Substitutions in a nanobody against a GDSL esterase/lipase

The target was a GDSL esterase/lipase from Glycine subgenus Soja, possibly a single domain of it: MESLVKQMSVNLKRLHSLGIKKVAVGLLQPIGCFPGLNVIFCRTNCIGLLNVISKDHNKMLLKAVQELNKEAAVKSVFITLDLYNSFLSAIETMQKKRAEKSTLMNPLQPCCEGNKLEDSCGSVDDEGSKKYSLCENPKLSFFWDTLHPSQNGWFAVYTILQSTLGQLIT

The binder began as this 116-residue nanobody: EVKLVESGGGLVQPGGSLRLSCAASGSILILIFMGWYRQTPGKQRDLVADILPSGRTNYGDSVKGRFTISRDNTKNTVYLQMNSLKPEDTAVYYCYGLLDLRGAYWGQGTQVTVSS

Computed backbone of the complex, before any changes:
């Protein structure tokens, strides 16, 4: 984990040295919330120990970004995108709304999922039959598959981050 | 093909101890995450304990101080030492594990019954 952050710092320095004036640095998402991983709890909860890994990584990355901005002697060259808290906030908001109206889609349930553990979204058997299932309304999902947010999921995250994203254009 | 096989369950009196084992077979790769959950009929699945390859652990509130999780990375095996067992610990205990972020594996479970 520390060596990954050190390598990221080297790469970010190089981007700035090439003349790039603003760089977005994405924090790690809460990986314990990925649908492929939390299925064991019927997707009612994120896995806490996995989210601790995300927090530890992000603590180191935030410190590295602070040091990079000091060295650059220019205000806010490197801007962090808080994908950790924005994902959690979006998921928690959807979970809260679903608790009030049980017909809403579970945000931890993926829209597209293989029928068996070894099958992936979009896979077919030798006869061309689908080895995956799709949810009824993809536009209401937060996760498209077991790892990736849907278009709706990213839009929710973007809404939370929009002031931060505005800093990249100034 | 990864398979997880639990063992070590059984009947034990209150205050007793059991040691559960779970071996992963079908892969020479070390699982990046292993743990235990338990299920009683009509109730939600409980996190019991989980562990990283580094040895970092997490425990469910109801088992903290009584249960100890450990792992042997060379055998792809996780262990659960259960001490001071109570009747409410009666459940089917499932081992689970992750090879990567694509999905979880779990076994068929082993019954633990705590009764006089």
């Amino acid at each position: 984990m520390e060596s990954l952050v050190k390598q990221m710092s080297v790469n970010l320095k190089r981007l700035h040295s090439l003349g790039i004036k603003k760089v977005a640095v994405g924090l790690l998402q809460p990986i314990g919330c990925f649908p492929g991983l939390n299925v064991i709890f019927c997707r009612t909860n994120c896995i806490g120990l996995l989210n601790v890994i995300s927090k530890d990584h992000n603590k180191m990355l935030l410190k590295a970004v602070q040091e990079l901005n000091k060295e650059a002697a220019v205000k806010s060259v490197f801007i962090t995108l808080d994908l950790y808290n924005s994902f959690l906030s979006a998921i928690e908001t959807m979970q809260k709304k679903r608790a009030e109206k049980s017909t809403l889609m579970n945000p931890l349930q993926p829209c597209c999922e293989g029928n068996k553990l070894e099958d992936s979204c979009g896979s077919v058997d030798d006869e061309g039959s689908k080895k995956y299932s799709l949810c009824e309304n993809p536009k209401l999902s937060f996760f498209w598959d077991t790892l990736h947010p849907s278009q709706n999921g990213w839009f929710a995250v973007y809404t939370i981050l929009q002031s931060t994203l505005g800093q990249l254009i100034t | 093909e990864v398979k997880l096989v639990e063992s070590g369950g059984g009947l034990v009196q209150p205050g007793g101890s059991l040691r559960l084992s779970c071996a992963a077979s079908g892969s020479i790769l070390i699982l990046i995450f292993m743990g235990w959950y338990r299920q009683t009929p009509g109730k939600q699945r409980d996190l019991v304990a989980d562990i990283l390859p580094s040895g970092r652990t997490n425990y469910g509130d109801s088992v903290k101080g009584r249960f100890t999780i450990s792992r042997d990375n060379t055998k792809n095996t996780v262990y659960l030492q259960m001490n001071s067992l109570k009747p409410e610990d009666t459940a089917v205990y499932y081992c689970y594990g992750l090879l990567d972020l694509r999905g979880a594996y779990w076994g068929q479970g082993t019954q633990v019954t705590v009764s006089s």

The site was a largely helical, hydrophobic surface that included target L37, V39, I40 and F41, followed by L49, L50, V52 and I53. Broadly, the nanobody's framework and CDR3 covered the first group, and CDR1 and CDR2 the second. All structures and changes in binding described here were computed, not measured. Numbering is sequential along each chain, with no antibody scheme, and residues belong to the nanobody unless labelled as the target's. The parent sequence means the best design at that point.

The first mutant combined I28T and G103R. I28 had no stable contact, and G103 only grazed target G36 and L37. Predicted affinity rose, and the mutant became the parent sequence. T28 remained unengaged, while R103 lay against target L117 and hydrogen-bonded to its backbone. That added reach may have helped, though neither substitution was tested alone.

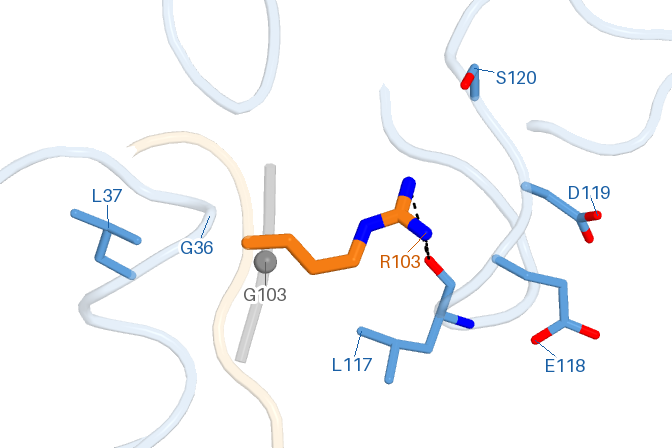
G103R, with the old residue in gray, the new in orange, and target G36, L37 and L117 to S120 in blue. Only one of the repeated predictions is pictured each time, with dashes for its possible hydrogen bonds; only those that persist from model to model count as bonds in the text.

Next came R56Y and R102V. R56 rested on target V52 and formed a salt bridge with target D56, while R102 brushed target G36, L37 and T146. Against the parent sequence, the pair lost heavily on predicted binding. Y56 touched target L49 and V52, V102 had no lasting contact, and the R103 hydrogen bond disappeared. Losing the charge pair may have contributed.

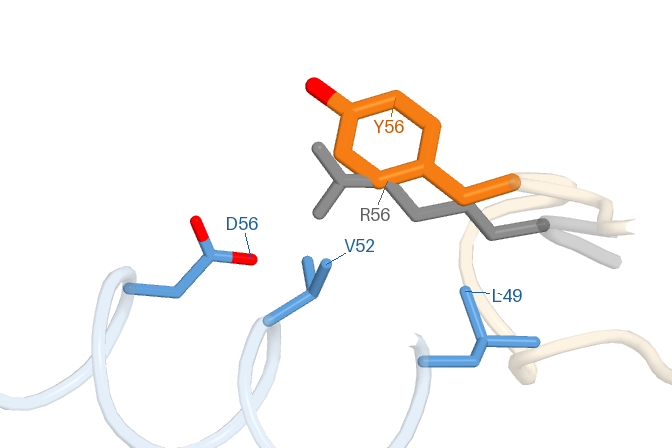
R56Y beside target L49, V52 and D56.

N58Y and A104H replaced an asparagine lying on target L49 and an alanine that touched target I40 and shared a backbone hydrogen bond with target G36. With both in place, modelled binding fell sharply. Y58 met target G48 and L49, but H104 made only glancing contacts, and R45, L98 and L101 each lost an interaction. Histidine may have been too bulky for so close an approach.

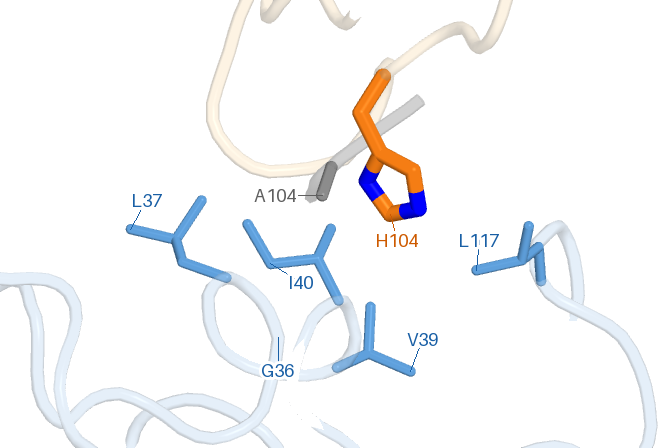
A104H among target G36, L37, V39, I40 and L117.

T57I and R103P altered a threonine that skimmed target L49 and the arginine bonded to target L117. This mutant was predicted to bind far less avidly than the parent sequence, and could not be placed reliably on the target. Proline may have distorted CDR3.

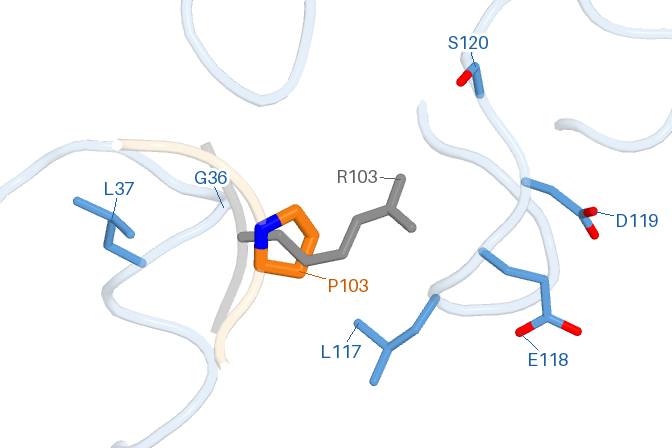
R103P near target G36, L37 and L117.

N58Y was then paired with R103Y, at the positions touching target L49 and L117, respectively. The combination was predicted to reduce affinity greatly. No dependable binding geometry emerged, so contacts could not show which tyrosine was responsible.

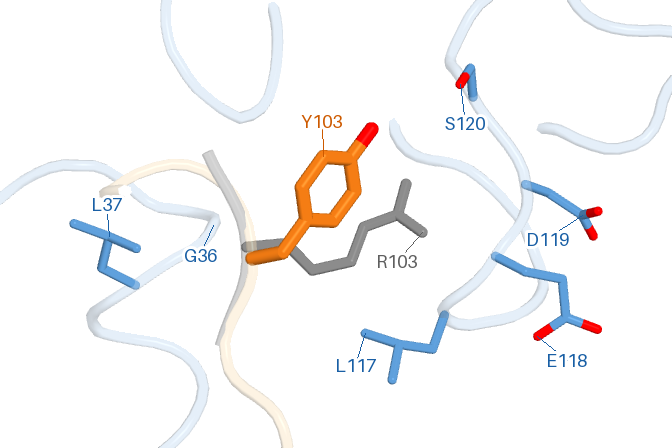
R103Y, overlaid on the earlier design's pose, near target G36, L37 and L117.

P53S changed a CDR2 proline with no persistent target contact. Computed binding was essentially unaffected, and the parent sequence was kept. Serine found no partner either. The R103 hydrogen bond vanished without evident cost, suggesting that it mattered little.

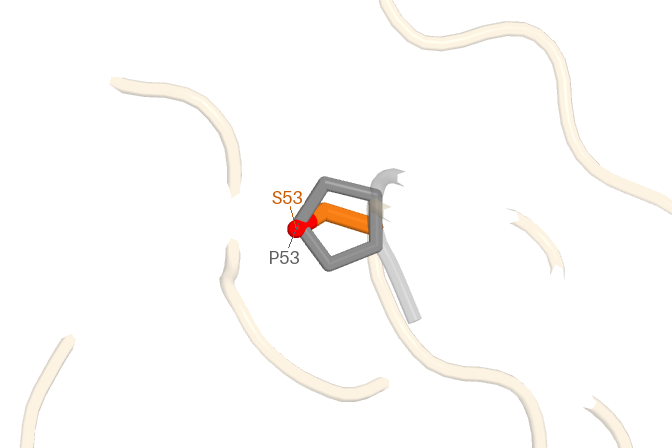
P53S, with no target residue near enough to draw.

N58V, on its own, replaced the asparagine against target L49. Predicted affinity dropped steeply, and the complex had no trustworthy arrangement. Despite its hydrophobic neighbor, this position perhaps depended on asparagine's shape or polar amide.

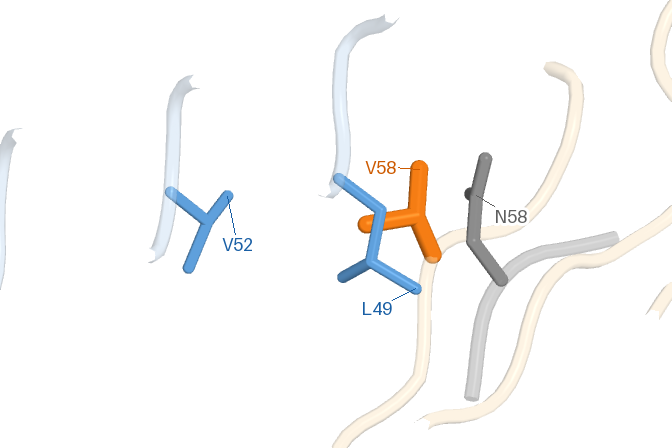
N58V beside target L49 and V52.

L52P and L101R replaced two leucines, the first against target L49 and I53 and the second against target I31. The mutant lost by a wide margin on predicted binding and had no convincing pose. Proline could have strained CDR2, and arginine probably suited a nonpolar patch poorly, but their effects were not separated.

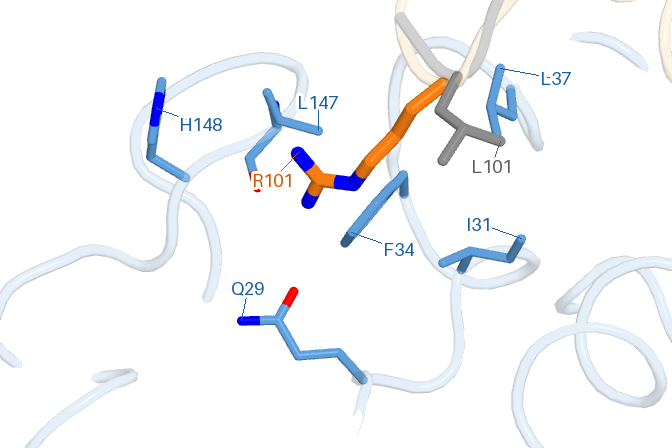
L101R, overlaid on the earlier design's pose, near target I31, F34, L37 and L147.

T57W put a large ring where threonine had grazed target L49. Modelled binding stayed level, and the substitution was not kept. Tryptophan also scarcely reached target L49, suggesting that the position faced mostly away from the interface. The R103 hydrogen bond was again absent.

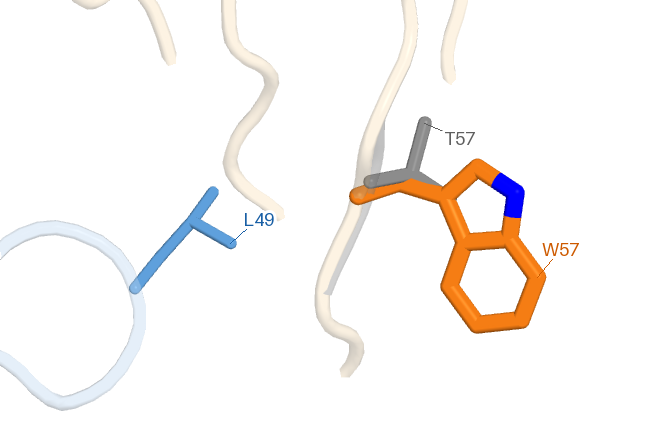
T57W beside target L49.

N58R lengthened and charged the side chain lying on target L49. This mutant was expected to bind less avidly than the parent sequence. R58 kept that contact, while R103 lost its hydrogen bond. That loss had been harmless before, so the contacts did not explain the decline.

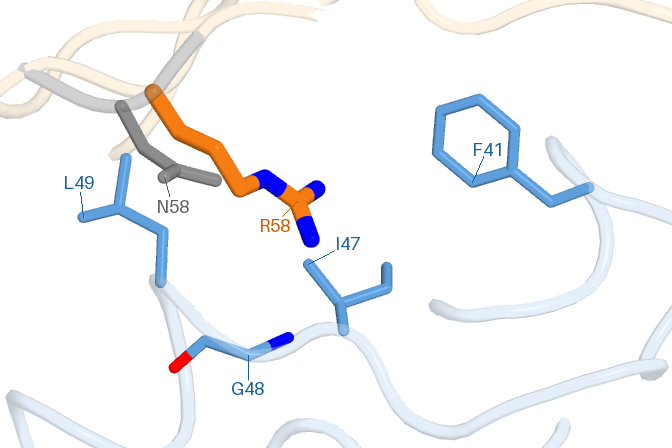
N58R near target F41, I47, G48 and L49.

F33L replaced a CDR1 ring that covered target I47, L49 and L50. It was predicted to enhance affinity and was carried forward. L33 retained target L49 and L50, while R102 gained contact with target L147 and Y105 with target L117, although the R103 hydrogen bond was lost. The smaller hydrophobic side chain may have let the loops settle more favorably.

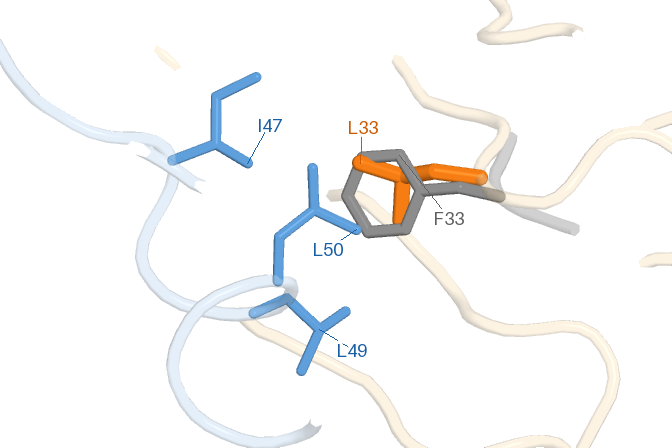
F33L beside target I47, L49 and L50.

P53S was tried on this new parent sequence, where the proline still lacked a stable contact. Computed binding was about the same, and proline was retained. S53 stayed unengaged, and the recent R102 and Y105 contacts disappeared, so they were unlikely to explain the benefit of F33L by themselves.

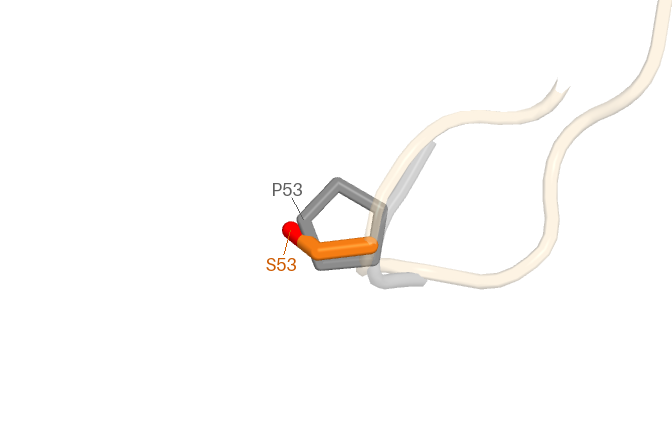
P53S, with no target residue within drawing distance.

L33E and L101P replaced the leucine on target L49 and L50 and the one on target I31 and F34. Predicted affinity fell a long way, with no reliable placement of the nanobody. A carboxylate against leucines and a proline constraining CDR3 were both plausible causes.

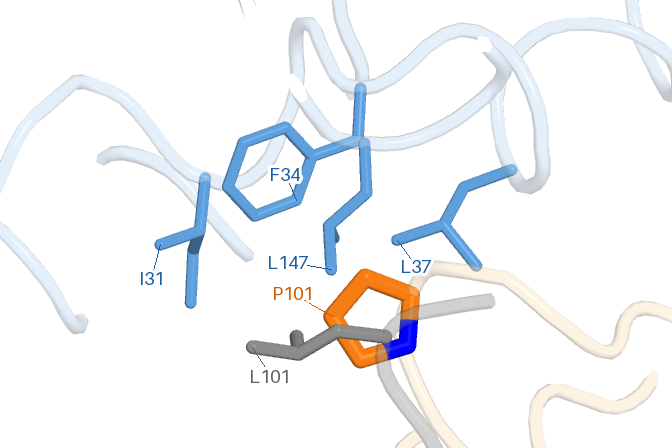
L101P, overlaid on the earlier design's pose, near target I31, F34, L37 and L147.

T57D introduced a charge where threonine lightly touched target L49. It roughly tied with the parent sequence on predicted binding and was not adopted. Aspartate made the same marginal contact, consistent with an exposed, tolerant position.

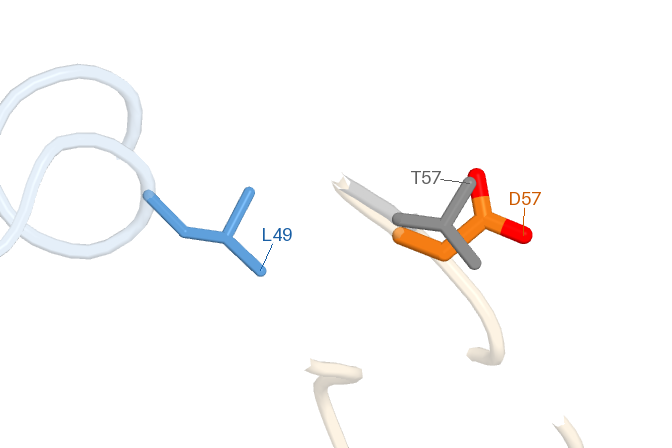
T57D beside target L49.

L98V shortened a CDR3 side chain that touched target L37 and L50. With valine in place, modelled binding rose, and this mutant became the parent sequence. V98 kept only target L37, but I32 now met target L50 and A104 met target L37. Trimming the side chain probably allowed its neighbors to move closer.

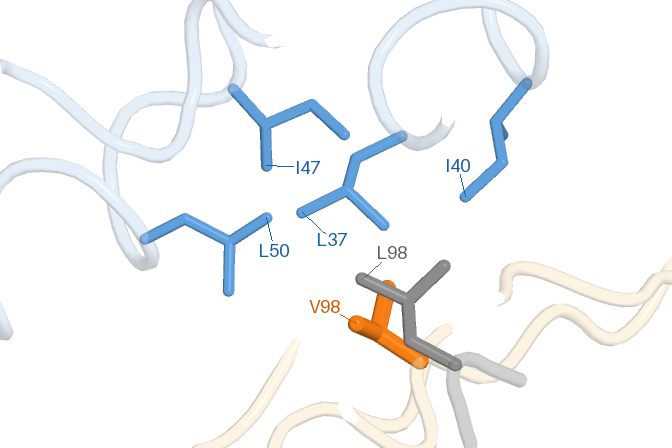
L98V among target L37, I40, I47 and L50.

I32L changed the branching of the residue now resting on target L50 and I53. The mutant was predicted to bind about as well as the parent sequence, which was kept. Leucine preserved both contacts, so either shape apparently fitted.

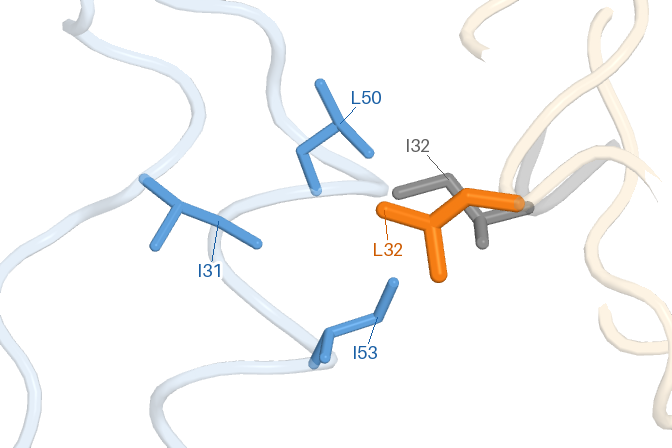
I32L near target I31, L50 and I53.

L33A came with R103Q. L33 lay against target L49 and L50, while R103 by now only brushed target L37. The pair was predicted to reduce affinity. A33 hardly reached target L50, and I32, Y37 and Y96 each lost a contact, although Q103 touched target L117 and A104 regained its hydrogen bond to target G36. Alanine may have left too much empty space, but its effect was not isolated.

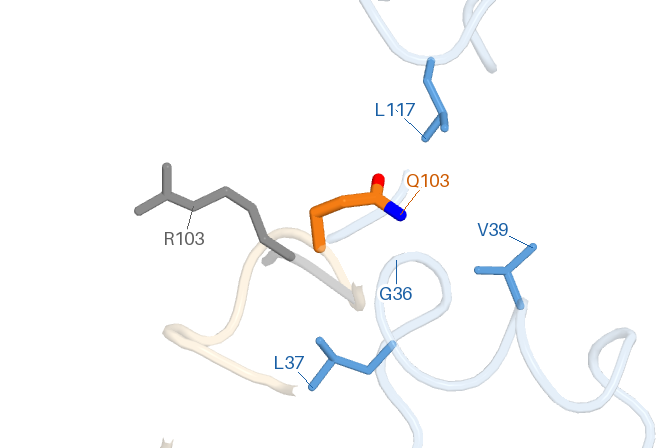
R103Q near target G36, L37, V39 and L117.

The best design carried I28T, F33L, L98V and G103R. It had a confidently modelled interface and was predicted to bind far better than the starting nanobody.

Its sequence was: EVKLVESGGGLVQPGGSLRLSCAASGSTLILILMGWYRQTPGKQRDLVADILPSGRTNYGDSVKGRFTISRDNTKNTVYLQMNSLKPEDTAVYYCYGVLDLRRAYWGQGTQVTVSS

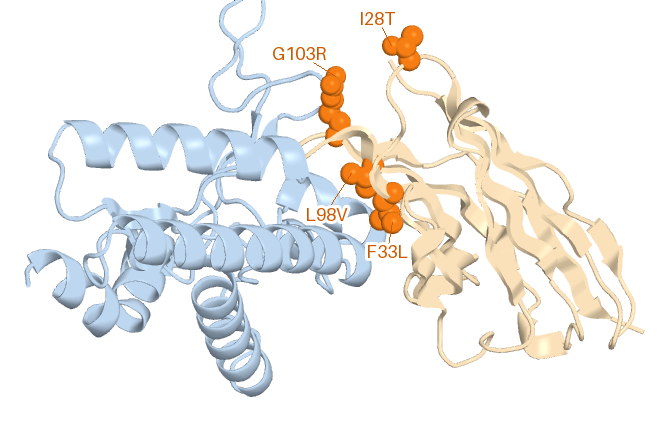
The whole final complex, with the target pale blue, the binder pale orange, and side chains that differ from the start as orange spheres.

The predictions favored hydrophobic side chains sized to fit the site. I32, L33 and L52 covered target L49, L50 and I53, with leucine preferred to phenylalanine at 33 and either isoleucine or leucine accepted at 32. V98 and A104 met target L37, with valine preferred to leucine at 98, and L101 met target I31. Y37, R45, L47, Y96 and W106 covered target V39 to C42 but were never varied.

The predictions also favored asparagine at 58 and, on evidence from paired substitutions only, arginine at 56, 102 and 103, although neither the R56 salt bridge nor the R103 hydrogen bond persisted in the best design. Positions 53 and 57 tolerated what was tried. The models argued most directly against valine or arginine at 58. Less certainly, they argued against tyrosine there, alanine or glutamate at 33, arginine at 101, histidine at 104, and proline at 52, 101 or 103.